Client: The target is a FimD/PapC C-terminal domain-containing protein from Enterobacter agglomerans.

Target sequence: MPTAGAIIPVKFKIRVGAKAIITLLQPDSTKVPFGSVVRISSDSGNEGIVDNDGKVYMSGLPPEGNLTVIGKTQSLKCPYHLIKNDEAHGLNFFTAKCK

Starting minibinder: SEEEEELSRELYYIALNIFASQYARFGRRPTEEDMKAFLKLMKEATGKKKVADWDMEDLERIREAFRKAVAEGKFNIAAAAAEAS

Predicted structure:
């Protein structure tokens, strides 16, 4: 039976934590490749996809921790620490350099 | 307002995550050509020149347009994966 007419929920997963658009840099300071999957290391179900400008949207971020970038050749660990501010009403922007 | 502009930025990246997730189901990533086609699809589905003008209904329009485009074979998600493997 088709499920046409039912809204396939594209839910923003409701999670405790911050929202951010993150620029991800490889160890050589180049941007992480387009299409890389990014996970919050403490929550493997929380994923994003890197765009062609090295940026990924993540939600449910703890104040600090690690992101894991799953690339074509190897995974990178990207530590981060959110700095509390009120520049964006709930949406943070930062750069994380991966190892 | 700032909140509306931030929502619009979020919607843009969420649409990208939705798009790329269809490829990820087959162990693939979108090509540059697929990304370009999807960006065009988003402009056409919303009828808007600026992402800053997007709202939640625009995301739903994009999702529906993408579903139809995949069904019409405009994004070779599964076929390309079979060849690449």
């Amino acid at each position: 039976m088709p499920t046409a007419g039912a809204i396939i929920p594209v839910k923003f997963k409701i999670r405790v934590g911050a929202k951010a658009i993150i620029t991800l840099l490889q160890p050589d300071s180049t941007k992480v490749p387009f299409g890389s999957v990014v996970r919050i290391s403490s929550d493997s179900g929380n994923e994003g996809i890197v765009d062609n400008d090295g940026k990924v949207y993540m939600s449910g971020l703890p104040p600090e921790g690690n992101l894991t970038v799953i690339g074509k050749t190897q995974s990178l660990k990207c530590p981060y620490h959110l700095i509390k501010n009120d520049e964006a009403h709930g949406l943070n922007f930062f750069t994380a350099k991966c190892k | 307002s700032e909140e509306e502009e931030e929502l619009s930025r979020e919607l843009y990246y969420i649409a990208l995550n939705i798009f790329a997730s269809q490829y990820a189901r087959f162990g693939r990533r979108p090509t540059e050509e697929d990304m370009k086609a999807f960006l065009k699809l988003m402009k056409e589905a919303t009828g808007k020149k600026k992402v800053a003008d997007w709202d939640m209904e625009d995301l739903e329009r994009i999702r529906e347009a993408f579903r139809k485009a995949v069904a019409e074979g405009k994004f070779n998600i599964a076929a390309a994966a079979a060849e690449a493997s």

Consultant: Every structure and outcome here is a computed prediction, plausible but never checked by measurement.

Client: Would I18->V with A20->M make the binder better?

Consultant: Probably not; it looks worse, and no reliable bound arrangement emerges. In the binder's first helix, I18 has no lasting contact, while A20 rests against the target's I49. Methionine may fit poorly there, or valine may weaken the helix. The starting design remains the template.

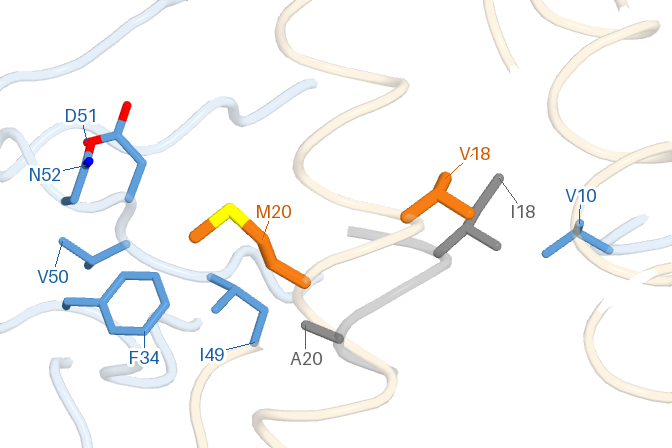
A20->M and I18->V near target F34, I49 and D51, with old side chains gray, new ones orange and target residues blue. In every panel, a dashed line is a polar contact in that particular model; the discussion ignores those that don't recur across predictions.

Client: Say what R29->L does to the interaction with the target.

Consultant: Nothing notable; the interaction is predicted to hold. The binder shifts, and this loop position trades contact with the target's G35 for V37, a reasonable partner for leucine. The template keeps R29.

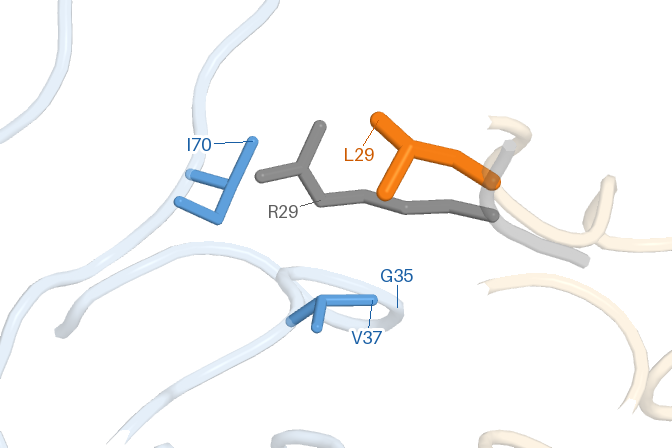
R29->L with target G35, V37 and I70, the old binder overlaid on the new pose.

Client: Does I14->L with M56->L compromise recognition of the target?

Consultant: No, predicted recognition is unaffected. Leucine meets the target's Y57 as the similarly hydrophobic isoleucine does, and binder position 56, in the third helix, stays out of the interface. Neither mutation is kept.

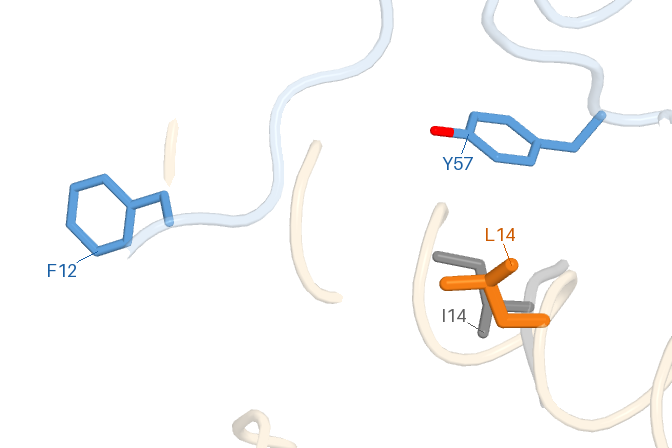
I14->L with target F12 and Y57.

Client: Would N17->L make the binder better?

Consultant: Probably not; it looks worse, and the binder's placement becomes uncertain. N17 lies against the target's G48 and hydrogen-bonds to the backbone of I49. Leucine cannot make that bond, which likely anchors the helix to the strand. N17 stays.

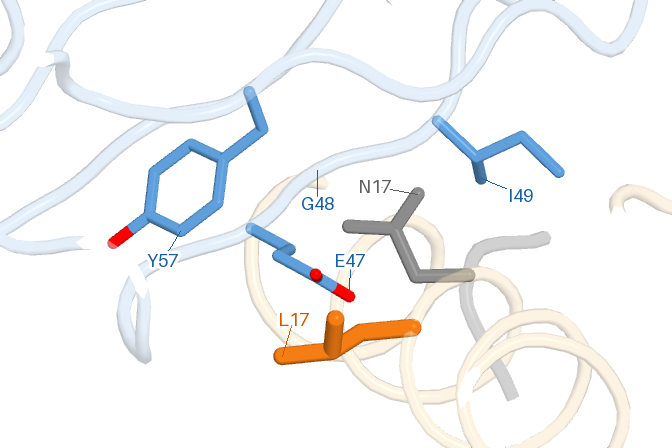
N17->L with target E47, G48, I49 and Y57.

Client: Say what E2->Q does to the interaction.

Consultant: Little, by the prediction. The binder's E2 only grazes the target's E87, and glutamine finds no regular partner. The pose moves, taking the binder's R29 from target G35 to V37, but the template stands.

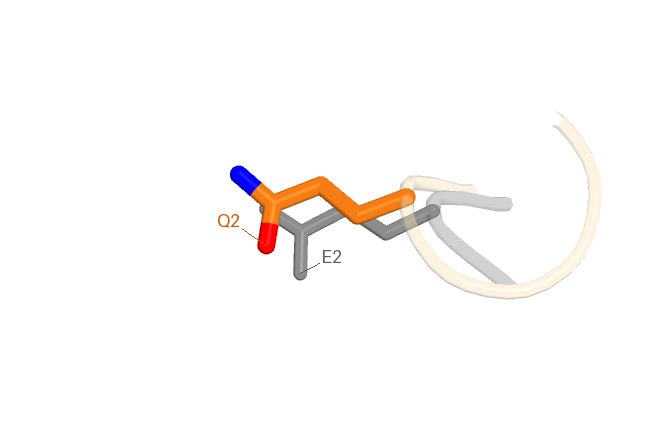
E2->Q, the old binder overlaid on the new pose, with no target residue near enough to draw.

Client: Does E6->V with Y13->H compromise recognition?

Consultant: No, predicted recognition improves, and both enter the template. Binder position 6 gives up the target's H89 but keeps L91, which plausibly prefers valine to a charged neighbor. Histidine at 13 loses the target's K55 while preserving contact with I21 and Y57 and the hydrogen bond to D51. Either mutation could supply the gain.

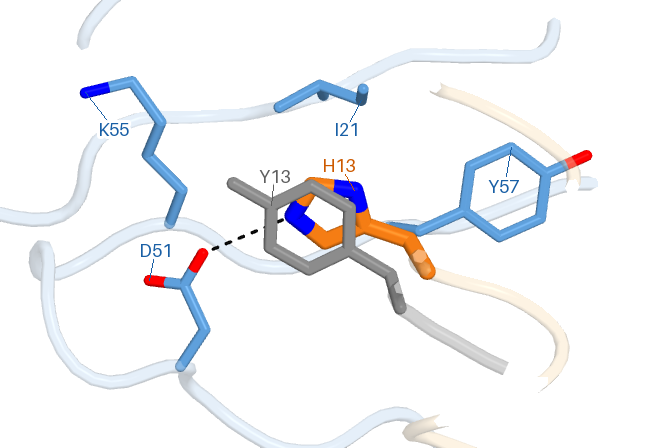
Y13->H with target I21, D51, K55 and Y57.

Client: Would E3->Q make the binder better?

Consultant: Probably, yes, and it is carried forward. Both side chains merely brush the target's H89, though the binder's distant R29 gains contact with target V37. The local contacts don't explain the improvement.

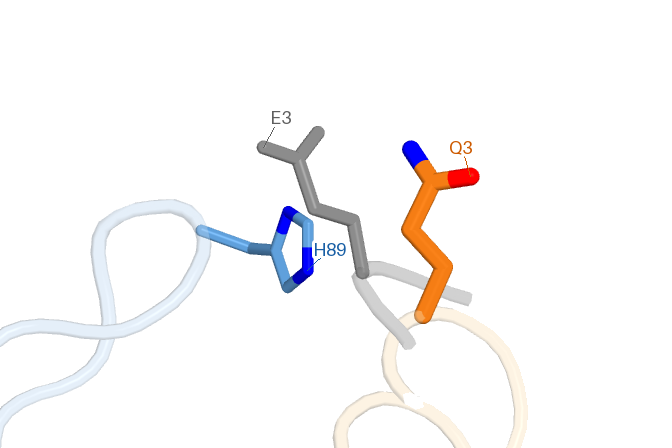
E3->Q with target H89.

Client: Say what A20->Y with A24->K does to the interaction.

Consultant: It is predicted to tighten it greatly. Where A20 reaches only the target's I49, tyrosine spans V37, E47 and I49 and hydrogen-bonds to E47. A24 hardly reaches E47, whereas lysine forms a salt bridge with it and hydrogen-bonds to the target's G45 backbone. Farther away, binder E2 gains target H89, and binder V6 gains target F93. The longer side chains seem to complement a patch that is part hydrophobic, part acidic. Both join the template and share the credit.

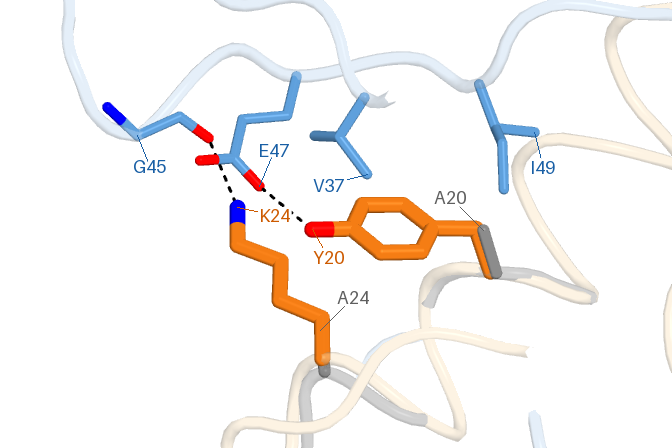
A20->Y and A24->K with target V37, G45, E47 and I49, the old binder overlaid on the new pose.

Client: Does E32->F with M35->Q compromise recognition?

Consultant: Yes, severely in the prediction, which finds no dependable pose. In the binder's second helix, E32 touches the target's F34, and M35 nestles against F34, G35 and I49. Polar glutamine may suit that greasy surface badly, though phenylalanine could also be responsible. Both are dropped.

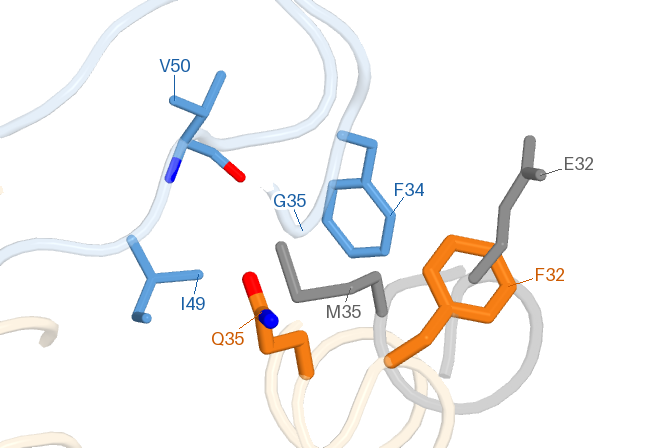
M35->Q and E32->F with target F34, G35, I49 and V50.

Client: Would S21->W make the binder better?

Consultant: Probably not; it looks unchanged. Neither side chain engages the target consistently, so the extra bulk adds nothing evident, and the binder's Y20 loses its packing against target E47. The template keeps serine.

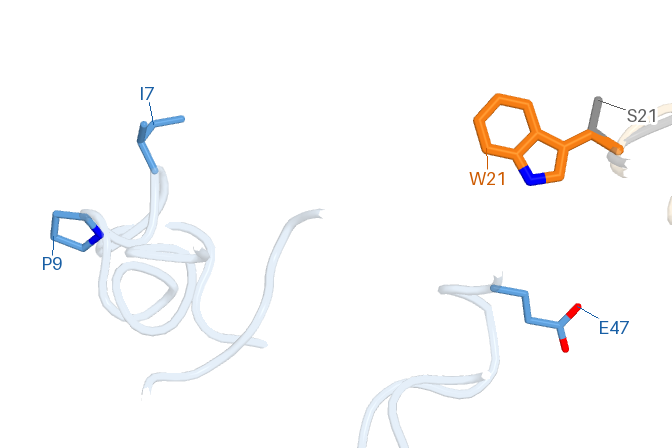
S21->W with target I7, P9 and E47.

Client: Say what H13->Q with K36->R does to the interaction.

Consultant: It is expected to loosen it sharply. In this template H13 lies among the target's I21, D51, K55 and Y57. Glutamine retains I21 and Y57 and hydrogen-bonds to D51, but loses its packing with D51 and K55. Binder position 36 just skims target F34 either way, and binder Y20 sits less snugly on target E47. A ring at 13 may fill the site better, though arginine's part is unresolved. Neither is kept.

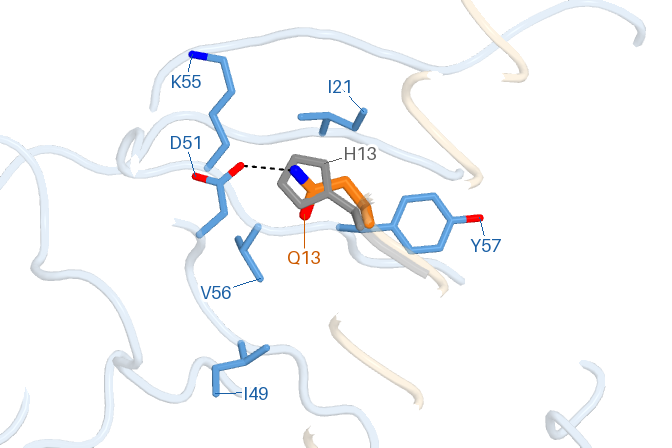
H13->Q with target I21, D51, K55 and Y57.

Client: Does P30->R compromise recognition?

Consultant: Yes, the modelled loss is large. Arginine keeps proline's contact with the target's I49 and adds a hydrogen bond to the G35 backbone, while binder H13 gains target V56. However, the binder's R29 loses both target V37 and its hydrogen bond to the I70 backbone, and binder M35 leaves I49. Rigid proline probably holds the loop so that its neighbors fit, and it stays.

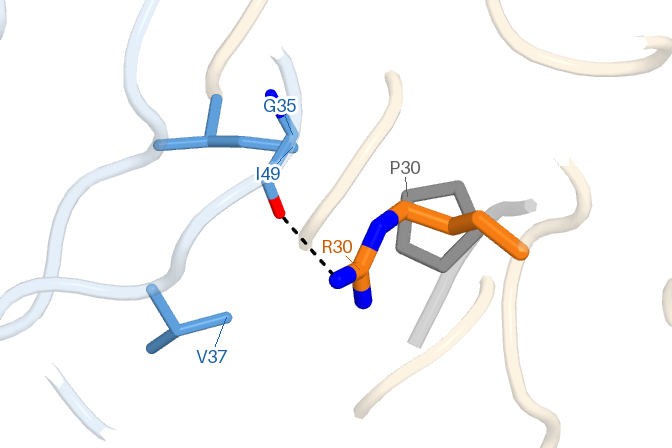
P30->R with target G35, V37 and I49.

Client: Would E10->D with R67->G make the binder better?

Consultant: Probably not; it looks far worse, with no trustworthy placement. The binder's E10 forms a salt bridge with the target's K19, hydrogen-bonds to Y57, and lies against Y57 and L91. Aspartate has the same charge but may fall short. Binder R67 has no stable target contact, yet glycine could destabilize the third helix. The template is unchanged.

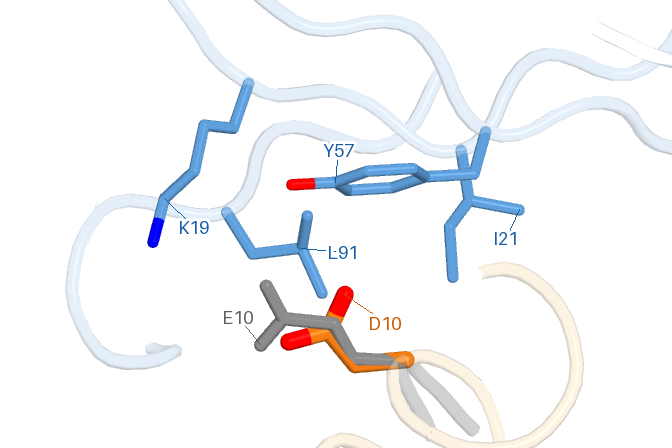
E10->D with target K19, I21, Y57 and L91.

Client: Say what V6->T with L39->W does to the interaction.

Consultant: It loosens it substantially, according to the prediction. The binder's V6 now touches the target's H89, L91 and F93. Threonine loses H89, as does binder E2, and tryptophan at 39 abandons leucine's contact with target F34. Added polarity at 6, excess bulk at 39, or both may be the cause. Neither is carried forward.

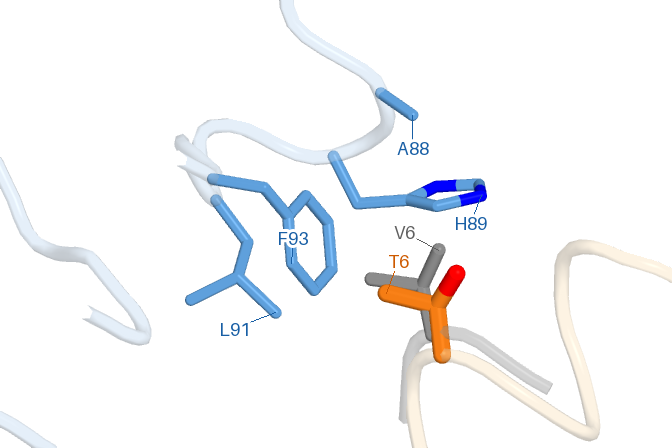
V6->T with target A88, H89, L91 and F93.

Client: Does R29->L compromise recognition in the current template?

Consultant: Yes, predicted recognition suffers. R29 now rests on the target's V37 and hydrogen-bonds to the I70 backbone, while leucine offers no such bond and scarcely reaches V37. Arginine lacks that bond in the starting design, which may explain why the same mutation is neutral there. R29 stays.

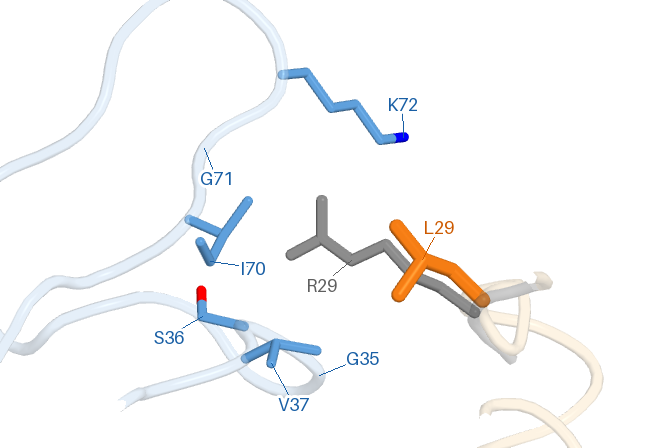
R29->L with target G35, V37, I70 and G71.

Client: Would V6->Y with H13->Y make the binder better?

Consultant: Probably not; it looks worse. Tyrosine at 6 loses valine's hold on the target's H89, L91 and F93, the pose shifts, and binder E2 and Q3 leave H89. Tyrosine at 13 keeps histidine's partners and adds a hydrogen bond to target D51. That points toward crowding at 6, without proving it. Both are discarded.

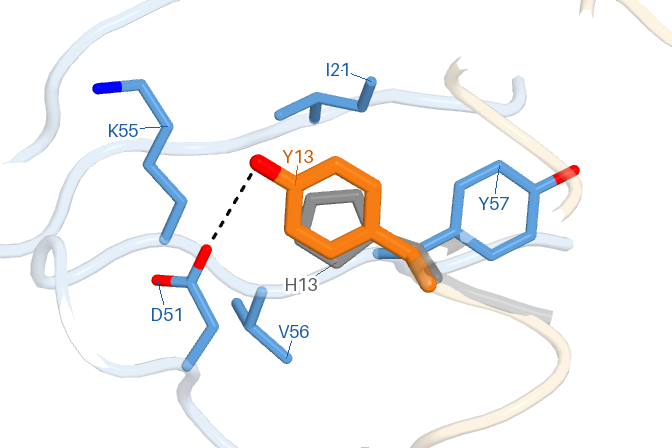
H13->Y with target I21, D51, K55 and Y57.

Client: Which design comes out best overall?

Consultant: The template carrying E3->Q, E6->V, Y13->H, A20->Y and A24->K. It is predicted to be far better than the start, with a confidently modelled interface.

Final sequence: SEQEEVLSRELYHIALNIFYSQYKRFGRRPTEEDMKAFLKLMKEATGKKKVADWDMEDLERIREAFRKAVAEGKFNIAAAAAEAS

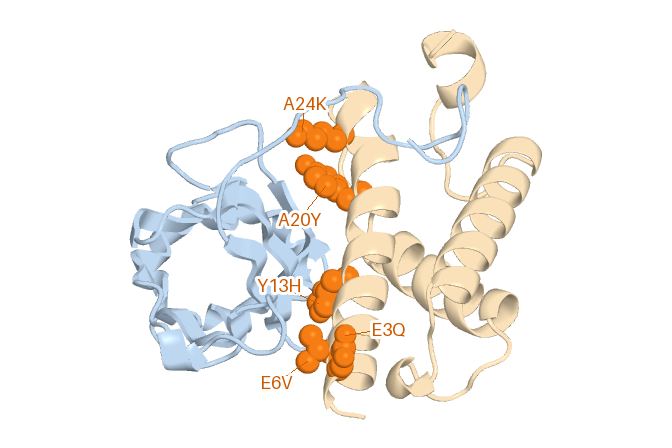
The final complex, target pale blue and binder pale orange, with side chains that differ from the start as orange spheres.

Client: What does this target want from a binder?

Consultant: The predictions favor a long helix laid across its strands. Near that helix's start, they favor neutral glutamine at 3 and a small hydrophobic residue at 6, facing the target's H89, L91 and F93. In the middle, they favor glutamate at 10 for target K19 and Y57, a ring such as histidine at 13 between target I21 and D51, isoleucine or leucine at 14, and asparagine at 17 for the target's backbone. Farther along, Y20 and K24 together cover target V37 and I49 and pair with E47.

Beyond that helix, they favor R29 reaching the target's I70 backbone, proline shaping the loop at 30, and hydrophobic M35 and L39 against target F34.

They argue against leucine at 17, against leucine at 29 once arginine makes its backbone bond, and against arginine at 30. More tentatively, since these mutations come in pairs, avoid polar or bulky residues at 6, a shorter acid at 10, glutamine at 13 or 35, and tryptophan at 39. An added hydrogen bond is a poor bargain when the surrounding packing is lost.